User: The target is the manganese transport regulator from Bacillaceae.

Target sequence: MASPSAEKYLEEIYNILQDREFTSVTEIARSLNVSLSSVTKMVQKLNKEKYLHYQRYGKIRMTEKGKAKGKELALNHKILEEFFRLIDLEAEQIDREITNIEYYISGNAVSKIKNFIKKEKGQ

Starting nanobody, numbered sequentially along the chain: EVQLVESGGGLVQAGGSLRLSCAASGSISSFRLIGWYRQAPGKQRVVVASISRSGFISYSNSVKGRFTISRDNAKNTVYLQMNSLKPEDTAVYYCWLRQSGGVDYWGQGTQVTVSS

Structure prediction before any mutation:
């Protein structure tokens, strides 16, 4: 389905939209530190793939498909944070490690990591 | 660009408390990490505490149990409650935000001095 680059955008857009109704190419570009042209191309691709709605006056919202994928990615991120914390990595290292792997690790692997965390906490 | 302004630093006796605040000029809710670093004289700037966007909190071992980081996204403000202060906590404390794209933003710093 979505490429690692596309997943990075979907997770970021999902997180942006937790405290506002819509976003813009400019806001996404600032958050990801990428060019406006790169964001425009990716947003158009994600709109064609039905992850996003690109609305009047440049407003961007997520579809239900987009929200589901963004939520999945955000939950995976949280699980990986907890895992790296459990094995005593420092916060800055945790951030770098997750950034390197989170869009390449399979959902099955993350699920097994979640189960491992539960066992270590006696849950 | 996001501007960060720290406040709440000062001189305090060992065992005392201070609360640092960091006001951001824009939304902090979308930043991948927010937190505090400190730099003691002649030393490197090191992390004290952080909150990830998902709410995961981390502390350096030297401050665990004594310091508490928090945030108020509605006020675009990050806090550091510092209790049981020790002379070793003397440093310039910097508010810090990290964008999802990896760019870091820093405040000007606020001095905390703990006398014995």
């Amino acid at each position: 389905m979505a490429s690692p680059s596309a997943e990075k955008y979907l997770e970021e857009i999902y997180n942006i939209l937790q405290d506002r109704e819509f976003t813009s190419v400019t806001e996404i570009a600032r958050s990801l530190n990428v060019s406006l042209s790169s964001v425009t191309k990716m947003v158009q691709k994600l709109n064609k793939e039905k992850y996003l709605h690109y609305q009047r006056y440049g407003k961007i919202r997520m579809t239900e498909k987009g929200k589901a994928k963004g939520k999945e990615l955000a939950l995976n991120h949280k699980i990986l944070e907890e895992f790296f914390r459990l094995i005593d990595l420092e916060a800055e290292q945790i951030d770098r490690e997750i950034t390197n792997i989170e869009y390449y690790i399979s959902g099955n692997a993350v699920s097994k990591i979640k189960n491992f965390i539960k066992k270590e906490k006696g849950q | 660009e996001v501007q960060l302004v720290e406040s709440g630093g000062g001189l305090v006796q060992a065992g005392g408390s201070l609360r640092l605040s960091c006001a951001a000029s824009g939304s902090i809710s979308s930043f991948r990490l927010i937190g505090w670093y400190r730099q003691a004289p002649g030393k490197q700037r090191v992390v004290v505490a952080s909150i990830s966007r998902s709410g995961f909190i981390s502390y350096s071992n030297s401050v665990k149990g004594r310091f508490t980081i928090s945030r108020d996204n509605a006020k675009n403000t990050v806090y550091l409650q510092m209790n049981s202060l020790k002379p070793e906590d003397t440093a310039v404390y910097y508010c810090w935000l990290r964008q999802s794209g990896g760019v870091d933003y820093w405040g000007q710093g606020t001095q905390v001095t703990v006398s014995s």

All structures and outcomes here are computed predictions about the binding interface, not measurements.

In the first trial, what does F56L/S100D do?

Advisor: It underperforms badly in silico, with no reliable binding pose. The binder's Phe56, in CDR2, lay against target Glu81, Glu82 and Arg85, and its Ser100, in CDR3, hydrogen-bonded to target Glu12. Aspartate might repel that glutamate, but either edit could be responsible.

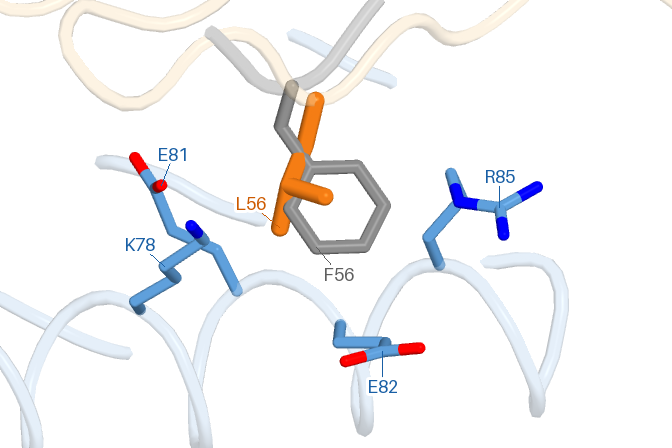
F56L near target Glu81, Glu82 and Arg85, with the old side chain gray, the new one orange and target residues blue. Dashes in these pictures mark polar contacts in a single prediction; the text goes by what most predictions agree on, which may be fewer bonds.

User: What about R32K/S58P?

Advisor: The modelled interaction gets stronger, making this the current lead. In CDR1, Lys32 keeps arginine's salt bridge to target Asp95 and adds a hydrogen bond to target Thr99. In CDR2, Ser58 only grazed the target, whereas Pro58 rests on its Ala91. The binder's Phe56 also reaches target Ile94, though its Arg98 loses a salt bridge to target Glu92. Better nonpolar packing may contribute, but neither edit is tested alone.

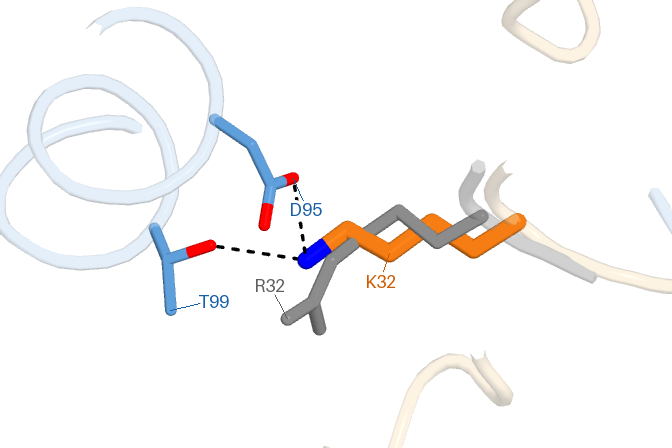
R32K with target Asp95 and Thr99.

User: And K32P/Y59K?

Advisor: Predicted affinity drops sharply, and no dependable pose emerges. Proline cannot reproduce Lys32's bonds to target Asp95 and Thr99, and it constrains the loop. The binder's Tyr59 only brushed target Ala91, so position 32 seems the likelier cause.

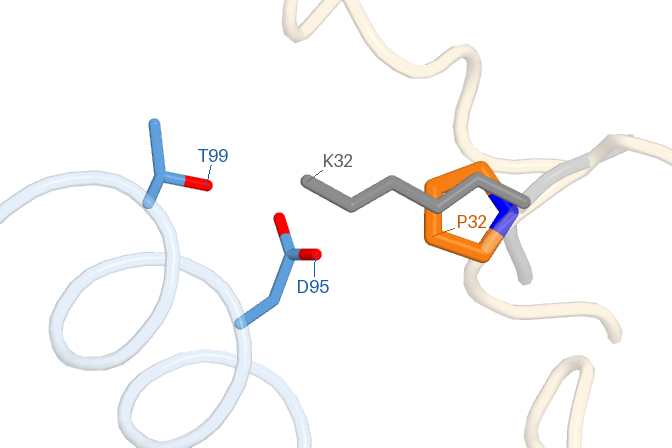
K32P beside target Asp95 and Thr99.

User: How does S54T/S100H fare?

Advisor: It greatly underperforms the current lead in silico. Both replacements keep their hydrogen bonds, Thr54 to target Glu81 and His100 to target Glu12, and they add packing on target His77 and Leu32, respectively. However, the binder's Ser29 loses target Asp19, and its Phe56 and Pro58 leave target Ile94 and Ala91. The extra bulk may unsettle the surrounding fit.

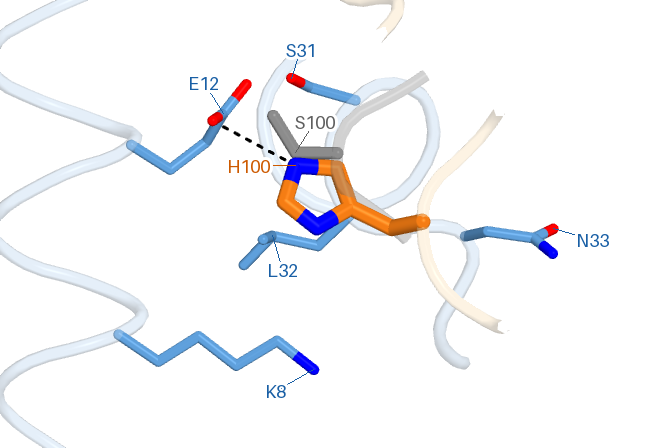
S100H among target Glu12, Ser31 and Leu32.

User: What happens with L33H/Y59W?

Advisor: The modelled interaction gets weaker. His33 packs against target Asp95 as leucine did and adds a hydrogen bond, while Trp59 stays peripheral. The binder's Arg98 loses its salt bridge to that same aspartate, and its Gln99 loses a hydrogen bond to the target's Arg30 backbone. Histidine may be displacing a more useful partner.

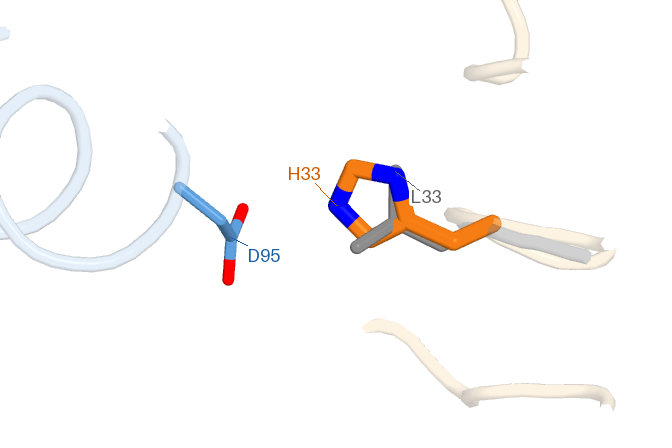
L33H next to target Asp95.

User: And L33V/R53H?

Advisor: This pair is expected to reduce affinity greatly, and its placement is uncertain. The binder's Arg53, in CDR2, formed a salt bridge with target Glu12 and leaned on Asn15; histidine is shorter and mostly neutral. Valine likewise has less reach than Leu33 toward target Asp95.

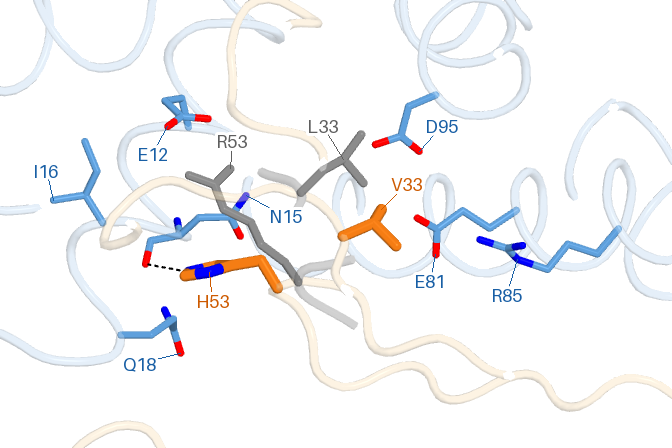
R53H and L33V with target Glu12, Asn15 and Asp95.

User: What does P58Q/S100Y give?

Advisor: A much weaker modelled interaction, without a trustworthy pose. Glutamine replaces the compact ring that sat on target Ala91, and tyrosine puts a large ring where serine bonded to target Glu12. Either could disrupt the fit.

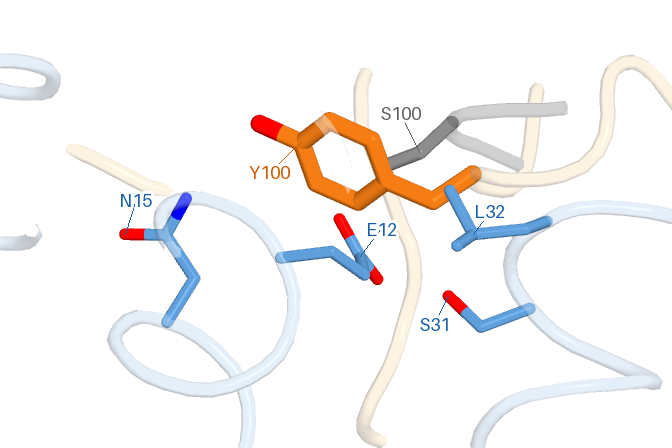
S100Y, with the variant laid onto the earlier design's pose, near target Glu12, Ser31 and Leu32.

User: How about I57L/Q99R?

Advisor: It outperforms in silico and becomes the current lead. The binder's Ile57 had no stable contact, but leucine, branching farther from the backbone, reaches target Glu81 and Ala91. In CDR3, Arg99 trades glutamine's hydrogen bond to the target's Arg30 backbone for packing along Arg30 and Ser31.

Nearby, the binder's Phe56 exchanges packing on target Glu81 and Arg85 for a backbone hydrogen bond to Arg85, which Pro58 now also touches. Framework Tyr37 bonds to target Glu92, while binder Ser54 releases Glu81. The added packing plausibly helps, though the edits share the credit.

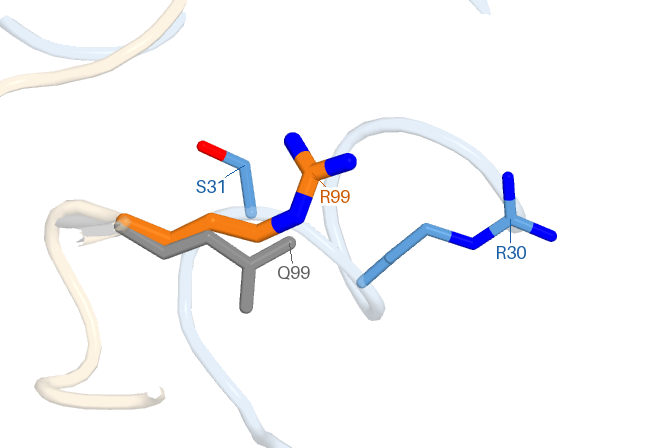
Q99R with target Arg30 and Ser31.

User: What comes of R53G/V103I?

Advisor: It underperforms heavily in silico, and the prediction settles on no clear pose. Glycine removes the side chain that paired with target Glu12 and lay on Asn15. That seems more disruptive than slightly enlarging the binder's Val103, which contacted target Asn33.

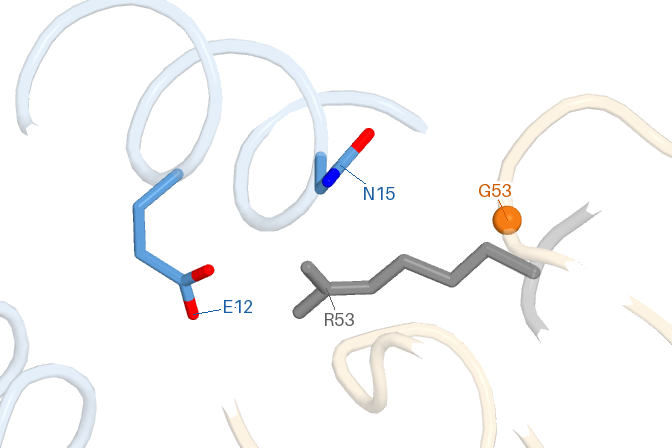
R53G near target Glu12 and Asn15.

User: And K32S/F56W?

Advisor: The modelled interaction gets far weaker. Ser32 makes no lasting contact, forfeiting lysine's salt bridge to target Asp95. Trp56 keeps the backbone bond to target Arg85, but the binder's Leu57 and Pro58 slip off Glu81 and Arg85. Lost charge and crowding could both matter.

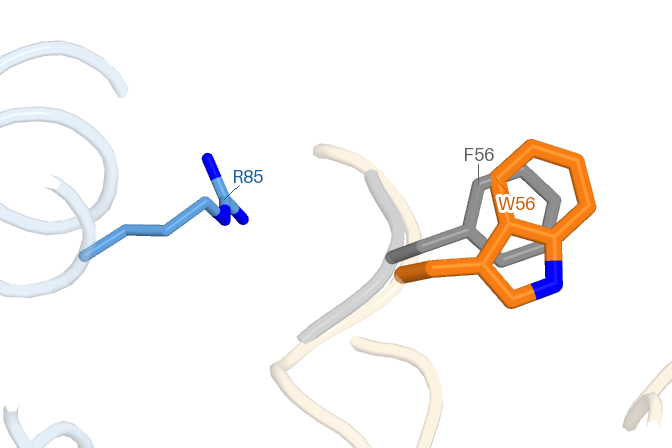
F56W beside target Arg85.

User: What is the effect of S100N/G101E?

Advisor: A large fall in predicted affinity. The binder's Ser100 and Gly101 both bonded backbone to backbone with target Ser31. Asn100 still bonds there and touches target Leu32, but loses Glu12. Glu101 leaves Ser31 for target Thr99, and binder Arg99 comes off target Arg30. The new contacts apparently cannot replace the original loop fit.

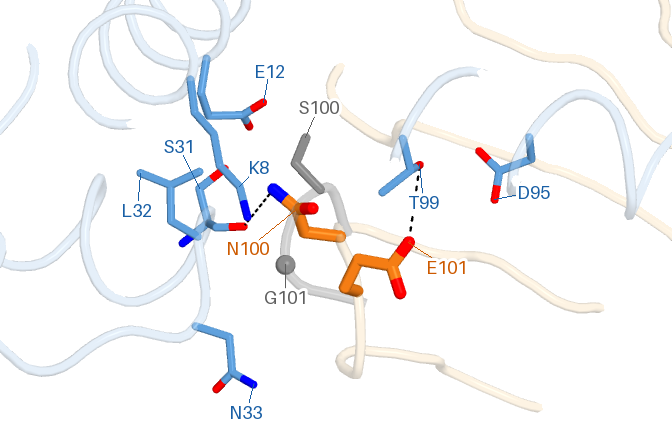
S100N and G101E with target Glu12, Ser31, Leu32 and Thr99.

User: How does F56Y/S100H compare?

Advisor: In silico, it underperforms by a wide margin. Tyr56 preserves the backbone bond to target Arg85. His100 holds target Glu12 and packs on Lys8 and Leu32, yet both it and binder Gly101 lack the backbone bonds to target Ser31. Framework Tyr37 and Val47 also lose target Glu92. Reaching Glu12 alone does not appear sufficient.

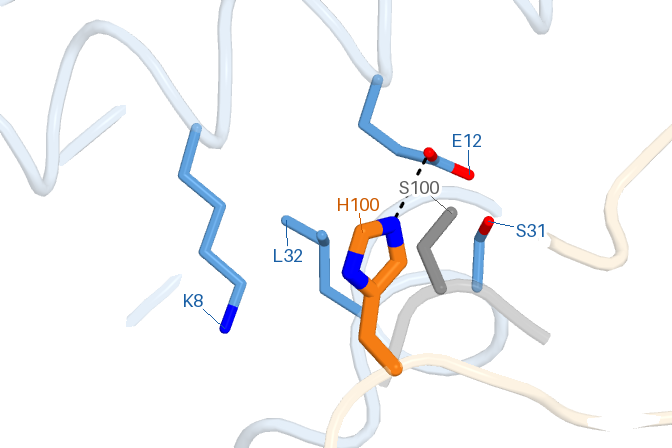
S100H among target Lys8, Glu12, Ser31 and Leu32.

User: What about P58D/G101S?

Advisor: It is expected to reduce affinity substantially. Asp58 gains a salt bridge to target Arg85 but gives up proline's packing on Arg85, Ala91 and Ile94, and binder Phe56 loses its backbone bond. Ser101 touches target Leu32 instead of bonding to Ser31. The new charge pair seemingly cannot offset these losses.

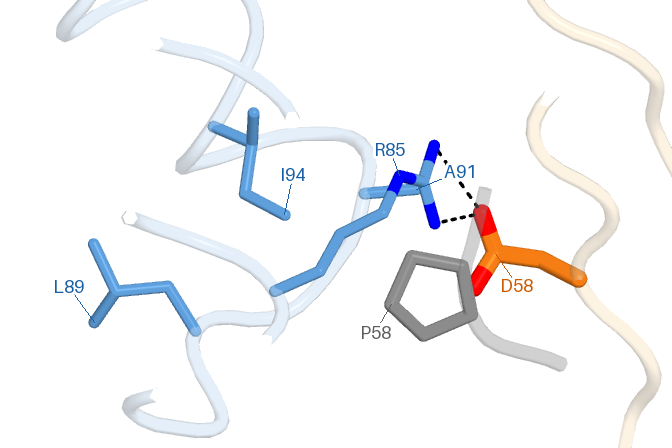
P58D with target Arg85, Ala91 and Ile94.

User: And R99S/S100I?

Advisor: The modelled interaction weakens dramatically, leaving no credible pose. Serine is probably too short to cover target Arg30 and Ser31 as Arg99 did, and isoleucine lacks Ser100's hydroxyl for bonding to target Glu12.

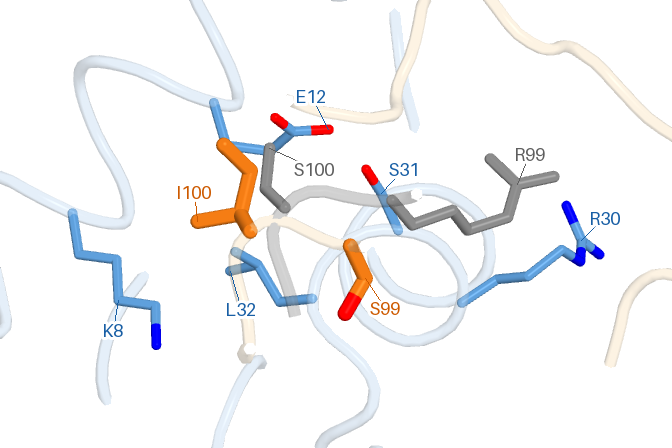
S100I and R99S near target Glu12, Arg30 and Ser31.

User: What does S52N/R98F do?

Advisor: It greatly underperforms in silico, and the binder cannot be placed reliably. Phenylalanine cannot form Arg98's salt bridge to target Asp95. Asparagine can donate hydrogen bonds, but perhaps not with the geometry Ser52 offered target Glu81.

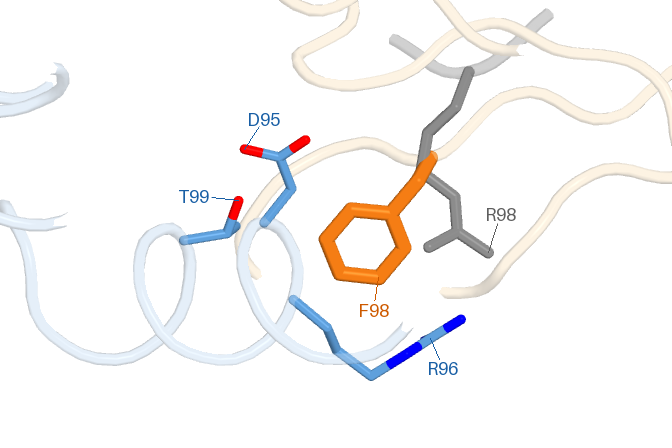
R98F near target Asp95, Arg96 and Thr99.

User: How does F56L/P58S turn out?

Advisor: Predicted affinity is much lower. Leu56 packs on target Glu81 and Arg85 but loses the backbone bond, and Ser58 merely skims the patch that proline covered. The binder's Leu57 loses target Glu81 and Ala91, and its Lys64 approaches the like-charged target Arg85. This suggests that positions 56 to 58 work as a unit.

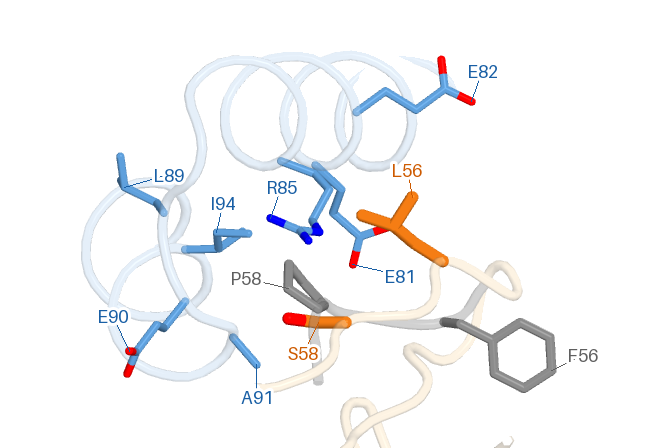
P58S and F56L with target Glu81, Arg85, Ala91 and Ile94.

User: And L33D/S52Q?

Advisor: The modelled interaction gets much weaker, and the binder shifts. Asp33 loses leucine's contact with target Asp95, possibly through repulsion, while the longer Gln52 no longer hydrogen-bonds to target Glu81. The framework contacts with target Glu92 also disappear.

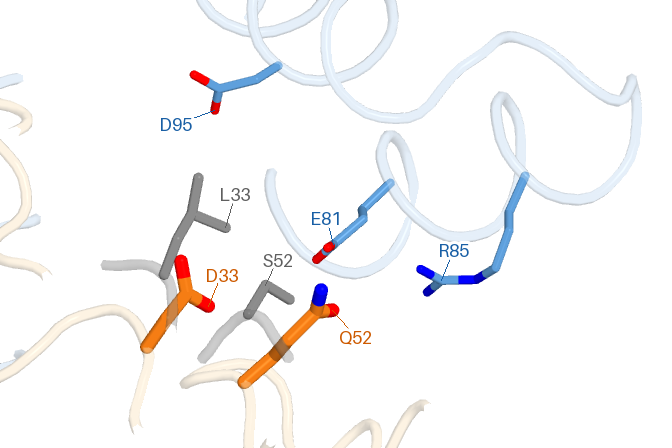
S52Q and L33D with target Glu81, Arg85 and Asp95.

User: What happens with S54N/G101R?

Advisor: A steep reduction in affinity is expected. Asn54 rests on target Lys78 just as serine did. Arg101 lies against target Thr99 instead of bonding to Ser31, and binder Ser100 loses both Glu12 and Ser31 on the target. Every replacement of Gly101 breaks its backbone bond, suggesting that the loop needs glycine's small size or flexibility.

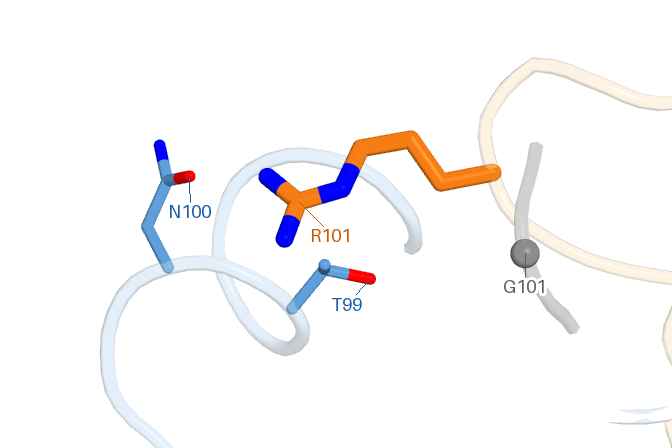
G101R, with the old binder laid onto the new pose, near target Thr99 and Asn100.

User: Which design is best overall, and what does this target want?

Advisor: The current lead, carrying R32K/I57L/S58P/Q99R, far outperforms the starting design in silico and has a confidently predicted interface.

Final sequence: EVQLVESGGGLVQAGGSLRLSCAASGSISSFKLIGWYRQAPGKQRVVVASISRSGFLPYSNSVKGRFTISRDNAKNTVYLQMNSLKPEDTAVYYCWLRRSGGVDYWGQGTQVTVSS

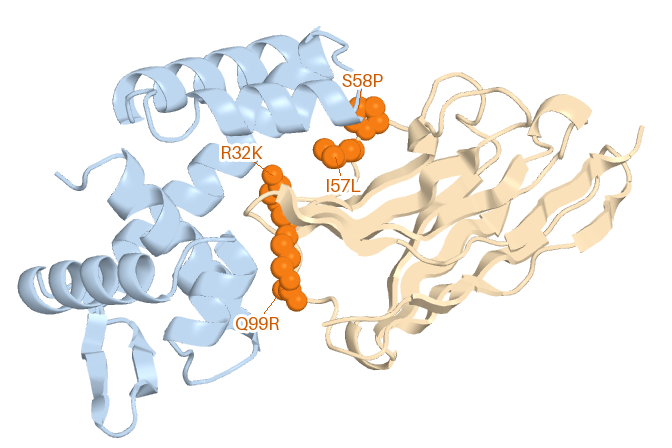
The final complex, with the target pale blue, the binder pale orange and side chains that differ from the start as orange spheres.

Because edits come in pairs, individual preferences are inferences. The predictions favor positive side chains facing the target's acidic helices: binder Lys32 and Arg98 at Asp95, and binder Arg53 at Glu12. They favor nonpolar residues in CDR2, with Phe56, Leu57 and Pro58 along target Glu81, Arg85, Ala91 and Ile94, and binder Leu33 against target Asp95.

Small residues suit the close polar contacts: binder Ser52 at target Glu81, and binder Ser100 and Gly101 at target Ser31, with Ser100 also reaching Glu12. Beside them, the binder's long Arg99 covers target Arg30 and Ser31.

The predictions disfavor removing those salt bridges, placing acids near target Glu12 or Asp95, enlarging binder positions 52, 100 or 101, and trading Pro58's packing for a polar side chain.